Nanobody substitutions against an alphaproteobacterial transcriptional regulator

Target, the transcriptional regulator (possibly one domain of it): MAAHAFEMGASFFGEPQSSFLSARRVCELLGVTQAELAKLIGVARNTLTARSGARKVDAALSPVVRILAMASEMAGNENRAAIWFKHQPIPGWAGKTAYDLVGEGKADKVLAYLEAVRSGVYA

Starting nanobody, numbered sequentially rather than by an antibody scheme: QVQLQESGGGLVQAGGSLRLSCAASGTIARYSITGWYRQAPGKQREWVAGILTSGAIQYADFVKGRFTISRDNAKNTVFLQMNSLKPEDTAVYYCNRQAIFDLDGPSPWGKGTQVTVSS

The two are predicted to dock like this:
Amino acid sequence: MAAHAFEMGASFFGEPQSSFLSARRVCELLGVTQAELAKLIGVARNTLTARSGARKVDAALSPVVRILAMASEMAGNENRAAIWFKHQPIPGWAGKTAYDLVGEGKADKVLAYLEAVRSGVYA
Amino acid sequence: QVQLQESGGGLVQAGGSLRLSCAASGTIARYSITGWYRQAPGKQREWVAGILTSGAIQYADFVKGRFTISRDNAKNTVFLQMNSLKPEDTAVYYCNRQAIFDLDGPSPWGKGTQVTVSS
């Protein structure tokens, strides 16, 4: 668990010396542009790259990172989790994916779904 | 590959009950969902209820406690108990299973089981 969580954490952070979440790494994993990521997490495009926006970006990106980390652990690999995140409809949400729900401000519903999948307990 | 077979449909009067069965054979993924869906004439197929391998259950809003999904792991069977049936519940009912993270896609749709609710 710790080694797996460390690998997933490293995947979602920038350079090894940094503890900040990496928008660039998330874009790479999901195959989206910075403009698309900004729209997904509800920040201005310039805020993603601005040094002064780092805290706002970390806060807005955290739910996405949590979803991807949890899904990666459960799926056993980051690429499966990314494909699921972007392309797999979640039952009960009218064909919407995790990507769609996060874009609607419903990341908490995606996390609750993943917890139900893993353990049978809704948060 | 999972193979699914629906059964238990029929003709029933409004207010009546039916119990649908979804018998599965083959290997079940660690994280999967088995869902019931229905398709009325001229309408698109819609999700009714789902049960995850963890045991967690979800229902569509229109169910309103009238339907109950359950399973028998020993027989690898998922059930849909339908009570207080209304004419608008008339549809072909399908079950389907999908691995959550294995993107080979859901199982193929079967023939379904017809539920007809007369007034």

All structures and binding changes here are computed predictions, not measurements.

1. Q: Could you say whether changing the nanobody's tyrosine 31 to histidine and phenylalanine 101 to threonine favors binding?

A: No, it is predicted to be strongly unfavorable, so the starting design remains the reference. Tyr31 in CDR1 rests against target Met74 and Val117, while Phe101 in CDR3 nestles among target Ala71, Met74, Ala75, Trp84 and Leu114. The candidate cannot be placed reliably, perhaps because smaller, more polar side chains cover this hydrophobic, helical surface poorly.

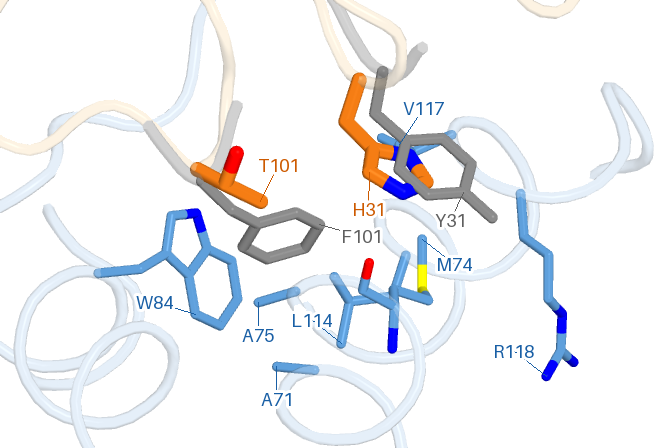
Tyrosine 31 to histidine and phenylalanine 101 to threonine, overlaid on the earlier pose near target Met74, Trp84 and Val117, with old side chains gray, new ones orange and target residues blue. Only one of the repeated predictions is pictured each time, with dashes for its possible hydrogen bonds; a bond that most other predictions lack is treated as absent in the text.

2. Q: How do arginine 30 to lysine, isoleucine 33 to glutamate and leucine 103 to valine change affinity?

A: They probably raise predicted affinity, and this candidate becomes the reference. Position 30 has no lasting target contact either way, Glu33 still meets target Pro91, and Val103 still meets target Ile83. These contacts do not explain the gain.

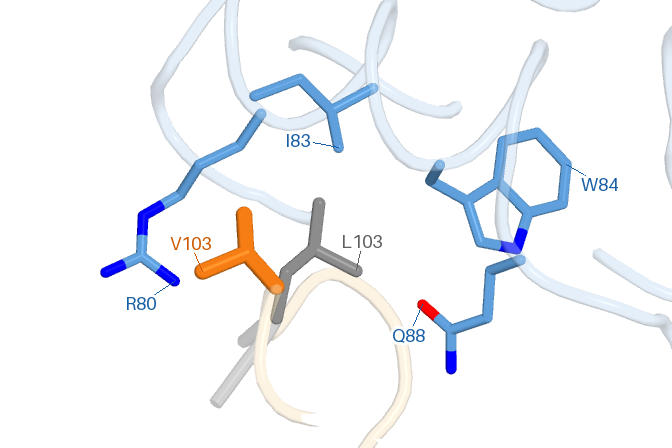
Leucine 103 to valine near target Ile83 and Trp84.

3. Q: Is binding impaired by phenylalanine 101 to leucine and aspartate 102 to serine?

A: Yes, severely, in the prediction. In the reference, Phe101 occupies its hydrophobic site and its backbone hydrogen-bonds to target Gln88, which Asp102 only grazes. No dependable binding position emerges. Leucine is also hydrophobic but may lack the ring's breadth.

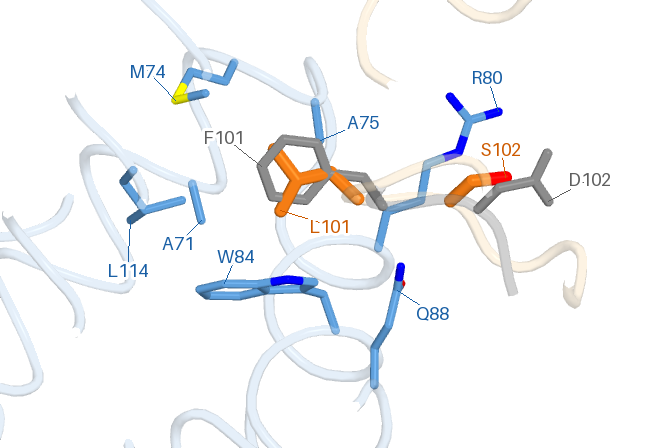
Phenylalanine 101 to leucine and aspartate 102 to serine near target Met74, Trp84 and Gln88.

4. Q: Are leucine 52 to tyrosine and phenylalanine 101 to alanine favorable?

A: No, predicted binding is far worse. Leu52 in CDR2 lies against target Ala116 and Val117. The candidate's placement is uncertain, but alanine would leave the Phe101 site largely empty, and tyrosine adds bulk at 52.

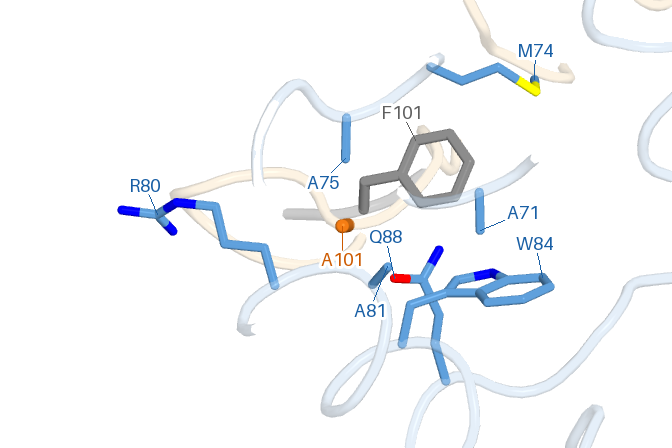
Phenylalanine 101 to alanine near target Ala71, Met74 and Trp84.

5. Q: How do glutamate 33 to arginine, serine 54 to asparagine and glycine 55 to serine change affinity?

A: They probably lower predicted affinity sharply. In the reference, Glu33 meets target Pro91, Ser54 hydrogen-bonds to the backbone of target Ala116, and Gly55 has no consistent partner. With no trustworthy complex, the charge reversal and a disturbed CDR2 turn are both possible causes.

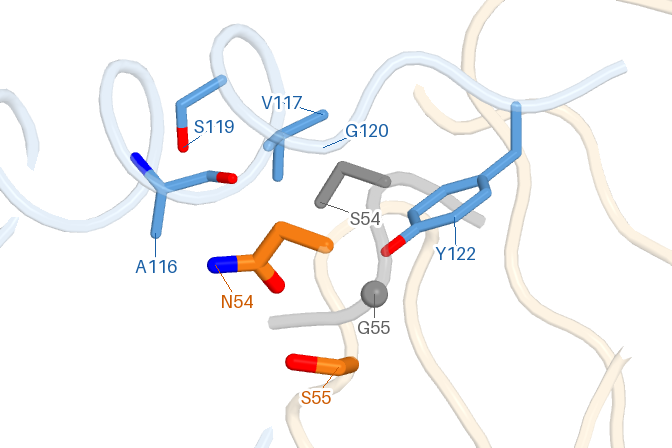
Serine 54 to asparagine and glycine 55 to serine near target Ala116 and Gly120.

6. Q: Is binding impaired by serine 54 to arginine and isoleucine 100 to phenylalanine?

A: Yes, the modelled loss is large. Arg54 trades the Ala116 bond for one to the backbone of target Arg118 and touches target Gly120. Phe100 keeps isoleucine's contact with target Val117 and adds a backbone bond to target Gln88. Nanobody Glu33 and Gly50 gain bonds to target Tyr122, but Leu52 loses target Val117 and Ala56 loses Gly120. The larger side chains may shift CDR2 out of its close fit.

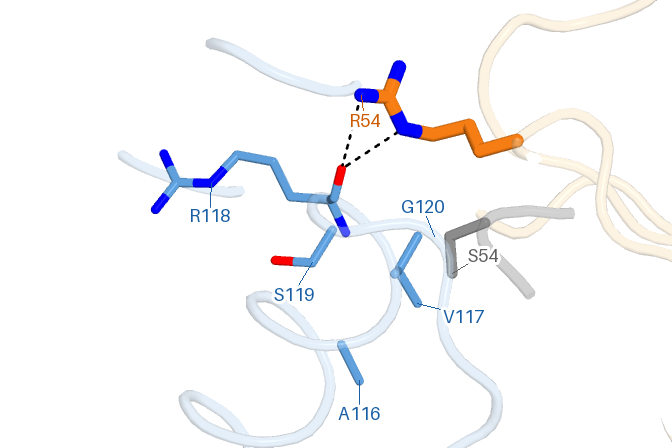
Serine 54 to arginine near target Ala116, Arg118 and Gly120.

7. Q: Could you say whether glutamate 33 to isoleucine, isoleucine 57 to leucine and glutamine 98 to glutamate favor binding?

A: No, they are predicted to be highly unfavorable. The original residues meet target Pro91, Tyr122 (faintly) and Gln88, respectively, and the candidate has no clear pose. Ile33 was compatible with the starting complex, so the added negative charge at 98 or the change at 57 may matter more.

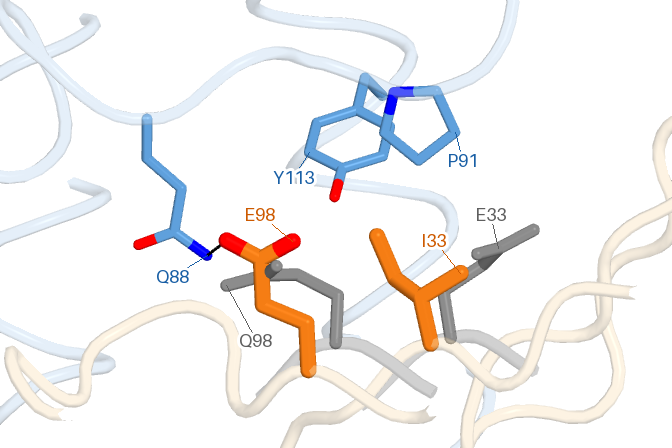
Glutamate 33 to isoleucine and glutamine 98 to glutamate near target Gln88 and Pro91.

8. Q: How do glutamate 33 to valine and alanine 99 to histidine change affinity?

A: Predicted affinity probably falls steeply. Glu33 meets target Pro91, and the backbone of Ala99 hydrogen-bonds to target Gln88. The candidate's position is unresolved; histidine might crowd CDR3, though valine could also contribute.

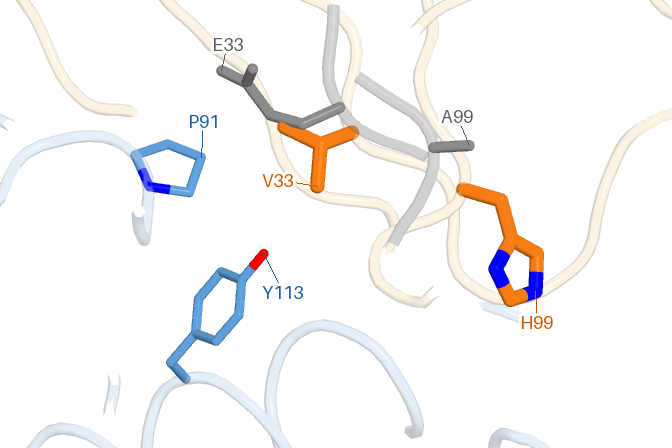
Glutamate 33 to valine and alanine 99 to histidine near target Pro91 and Tyr113.

9. Q: Is binding impaired by phenylalanine 101 to leucine and aspartate 102 to phenylalanine?

A: Yes, heavily, as modelled. The ring leaves the site around target Met74 and Trp84, and another replaces an aspartate that merely brushes target Gln88. No reliable complex results, suggesting that a neighboring ring cannot stand in for Phe101.

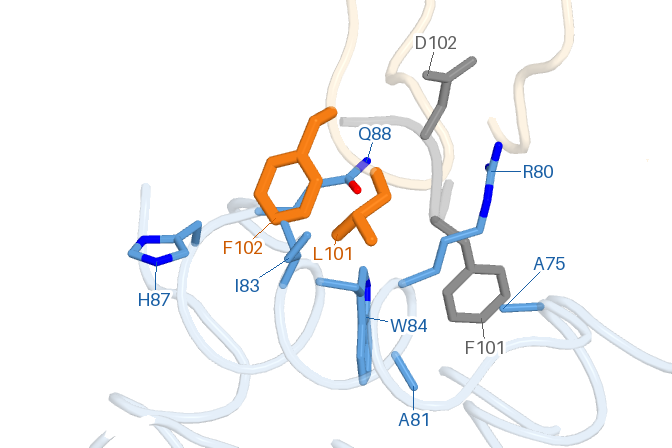
Phenylalanine 101 to leucine and aspartate 102 to phenylalanine, overlaid on the earlier pose near target Trp84, His87 and Gln88.

10. Q: Are tyrosine 31 to histidine and alanine 56 to asparagine favorable?

A: No, predicted binding is much poorer. Tyr31 covers target Met74 and Val117, while Ala56 tucks against target Ala116, Gly120 and Tyr122. The candidate lacks a convincing pose even with Phe101 intact. Histidine may cover too little, or asparagine may be too large.

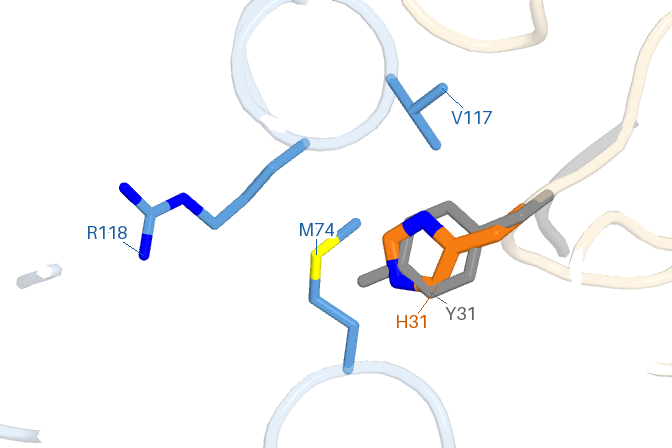
Tyrosine 31 to histidine near target Met74, Val117 and Arg118.

11. Q: How do isoleucine 57 to threonine and glutamine 98 to arginine change affinity?

A: They probably raise predicted affinity, making this the new reference. Position 57 loses its faint contact with target Tyr122. Where Gln98 pressed against target Gln88, Arg98 only skims it and Pro89. Nanobody Tyr31 gains contact with target Arg118, so the benefit may be indirect.

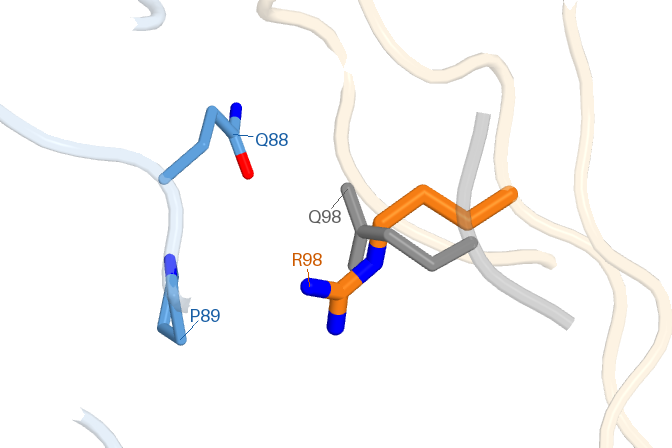
Glutamine 98 to arginine near target Gln88 and Pro89.

12. Q: Is binding impaired by glutamine 58 to leucine and valine 103 to leucine?

A: Not at all; predicted binding is enhanced, and both substitutions join the reference. Gln58 touched target Tyr113, whereas Leu58 reaches both Tyr113 and Pro91, plausibly because a nonpolar side chain suits these two rings. The restored Leu103 keeps the contact with target Ile83.

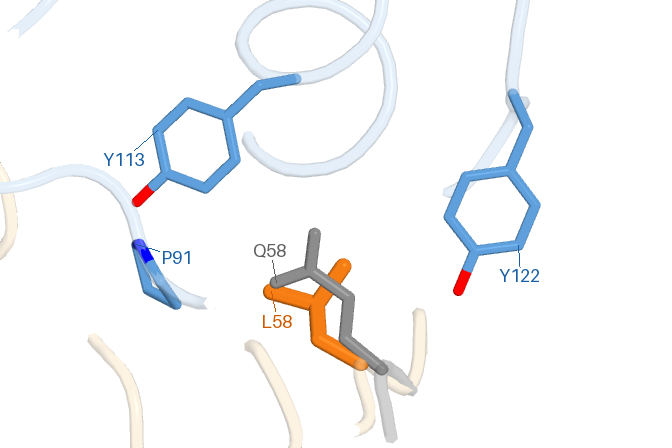
Glutamine 58 to leucine near target Pro91 and Tyr113.

13. Q: Could you say whether serine 54 to glycine and leucine 58 to tyrosine favor binding?

A: No, the predicted penalty is large. Ser54 now hydrogen-bonds to the backbones of target Ala116 and Gly120 and touches Ser119; glycine, lacking a hydroxyl, only brushes Gly120 and Val121. Tyr58 keeps target Pro91 but loses Tyr113. Nanobody Lys30 and Tyr31 gain target Val121, but Tyr31 loses target Arg118, and Ala56 loses Ala116 and Gly120. CDR2 appears to loosen.

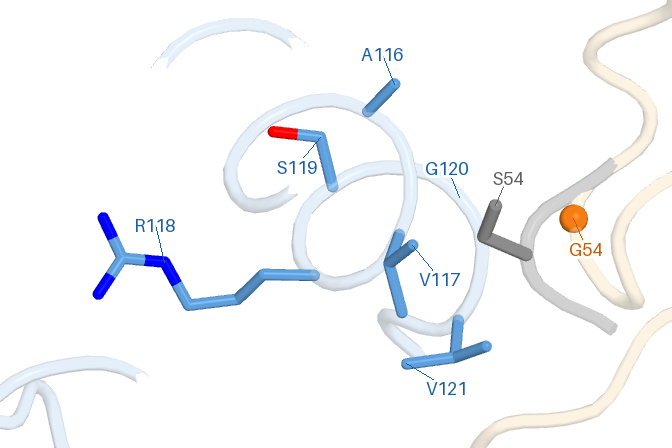
Serine 54 to glycine near target Ala116, Gly120 and Val121.

14. Q: How do threonine 57 to leucine and arginine 98 to tyrosine change affinity?

A: They probably lower predicted affinity greatly. Thr57 has a backbone bond to target Tyr122 in this reference, and Leu57 loses it. Tyr98 contacts target Gln88 more fully than arginine does, and nanobody Phe101 gains a backbone bond there. However, Tyr31 loses target Arg118 and Ser54 loses its bond to target Gly120, which may outweigh those gains.

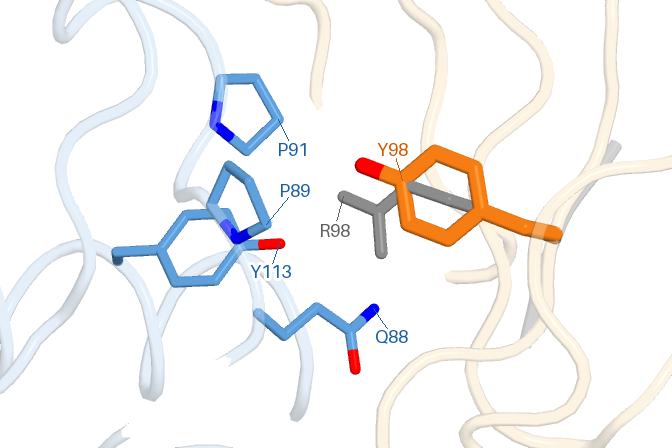
Arginine 98 to tyrosine near target Gln88 and Pro89.

15. Q: Is binding impaired by leucine 52 to glutamate, threonine 57 to isoleucine and alanine 99 to isoleucine?

A: Yes, predicted binding drops far below the reference. Glu52 keeps target Val117 but loses Ala116, likely placing charge on a nonpolar patch, and Ile57 loses the bond to target Tyr122. Ile99 turns a glancing contact with target Gln88 into a backbone bond; Phe101 also bonds there, and Leu103 gains target His87. Again Tyr31 loses target Arg118 and Ser54 loses target Gly120.

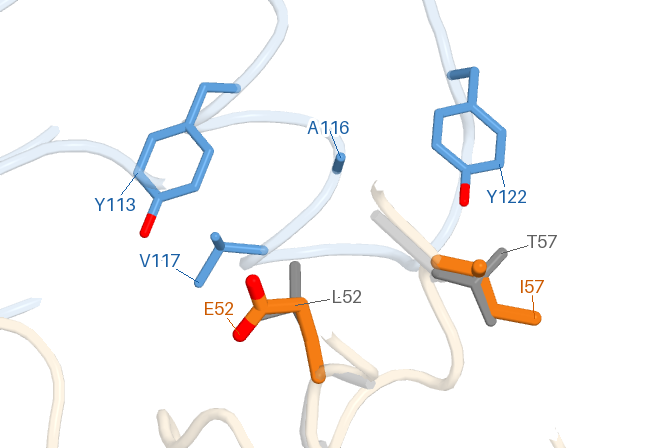
Leucine 52 to glutamate and threonine 57 to isoleucine near target Ala116, Val117 and Tyr122.

16. Q: Are leucine 52 to tyrosine and leucine 58 to glutamine favorable?

A: No, predicted binding is worse. Tyr52 keeps target Val117 but exchanges Ala116 for Tyr113. Gln58 replaces nonpolar contacts with target Pro91 and Tyr113 by a hydrogen bond to the Pro91 backbone, which may not repay the lost packing.

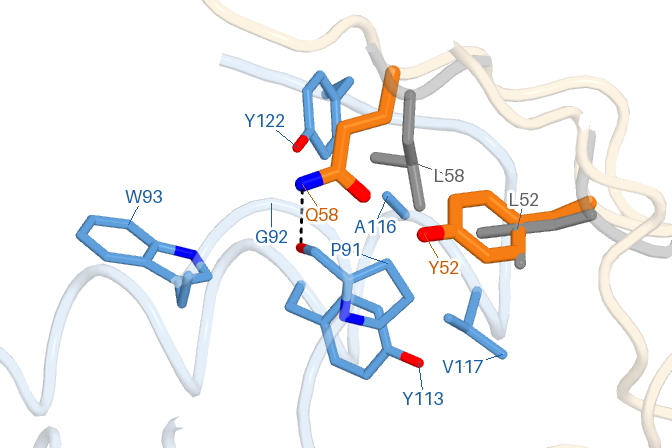
Leucine 52 to tyrosine and leucine 58 to glutamine near target Pro91, Tyr113 and Val117.

The best design is candidate 12, with a confidently modelled interface and far better predicted binding than the start. It carries Lys30, Glu33, Thr57, Leu58 and Arg98: QVQLQESGGGLVQAGGSLRLSCAASGTIAKYSETGWYRQAPGKQREWVAGILTSGATLYADFVKGRFTISRDNAKNTVFLQMNSLKPEDTAVYYCNRRAIFDLDGPSPWGKGTQVTVSS

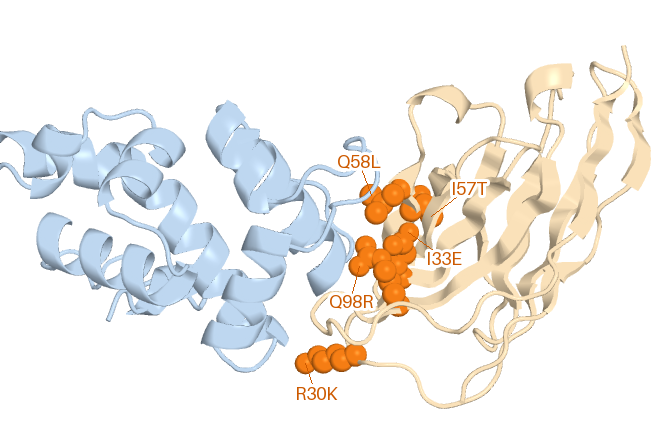
The whole final complex, with the target pale blue, the nanobody pale orange and side chains that differ from the start as orange spheres.

No substitution was tested alone, so individual roles are inferences. The predictions favor a broad aromatic ring at nanobody position 101, set among target Ala71, Met74, Ala75, Trp84 and Leu114. They also favor Tyr31 over target Met74, Val117 and Arg118, and leucine or valine at 103 beside target Ile83.

In CDR2, they favor Leu52 against target Ala116 and Val117, and Leu58 against target Pro91 and Tyr113, with framework Trp47 covering target Pro91 and Gly92. Small residues suit the target's C-terminal end: Ser54 bonds to the Ala116 and Gly120 backbones, Ala56 fits closely, and the Thr57 backbone bonds to Tyr122. Nanobody Glu33 and Arg98 accompany predicted gains without a clear direct role.

The predictions argue against shrinking Phe101 or Tyr31, replacing Ser54, putting charge or bulk at 52, and gaining contacts with target Gln88 at the expense of CDR2's fit.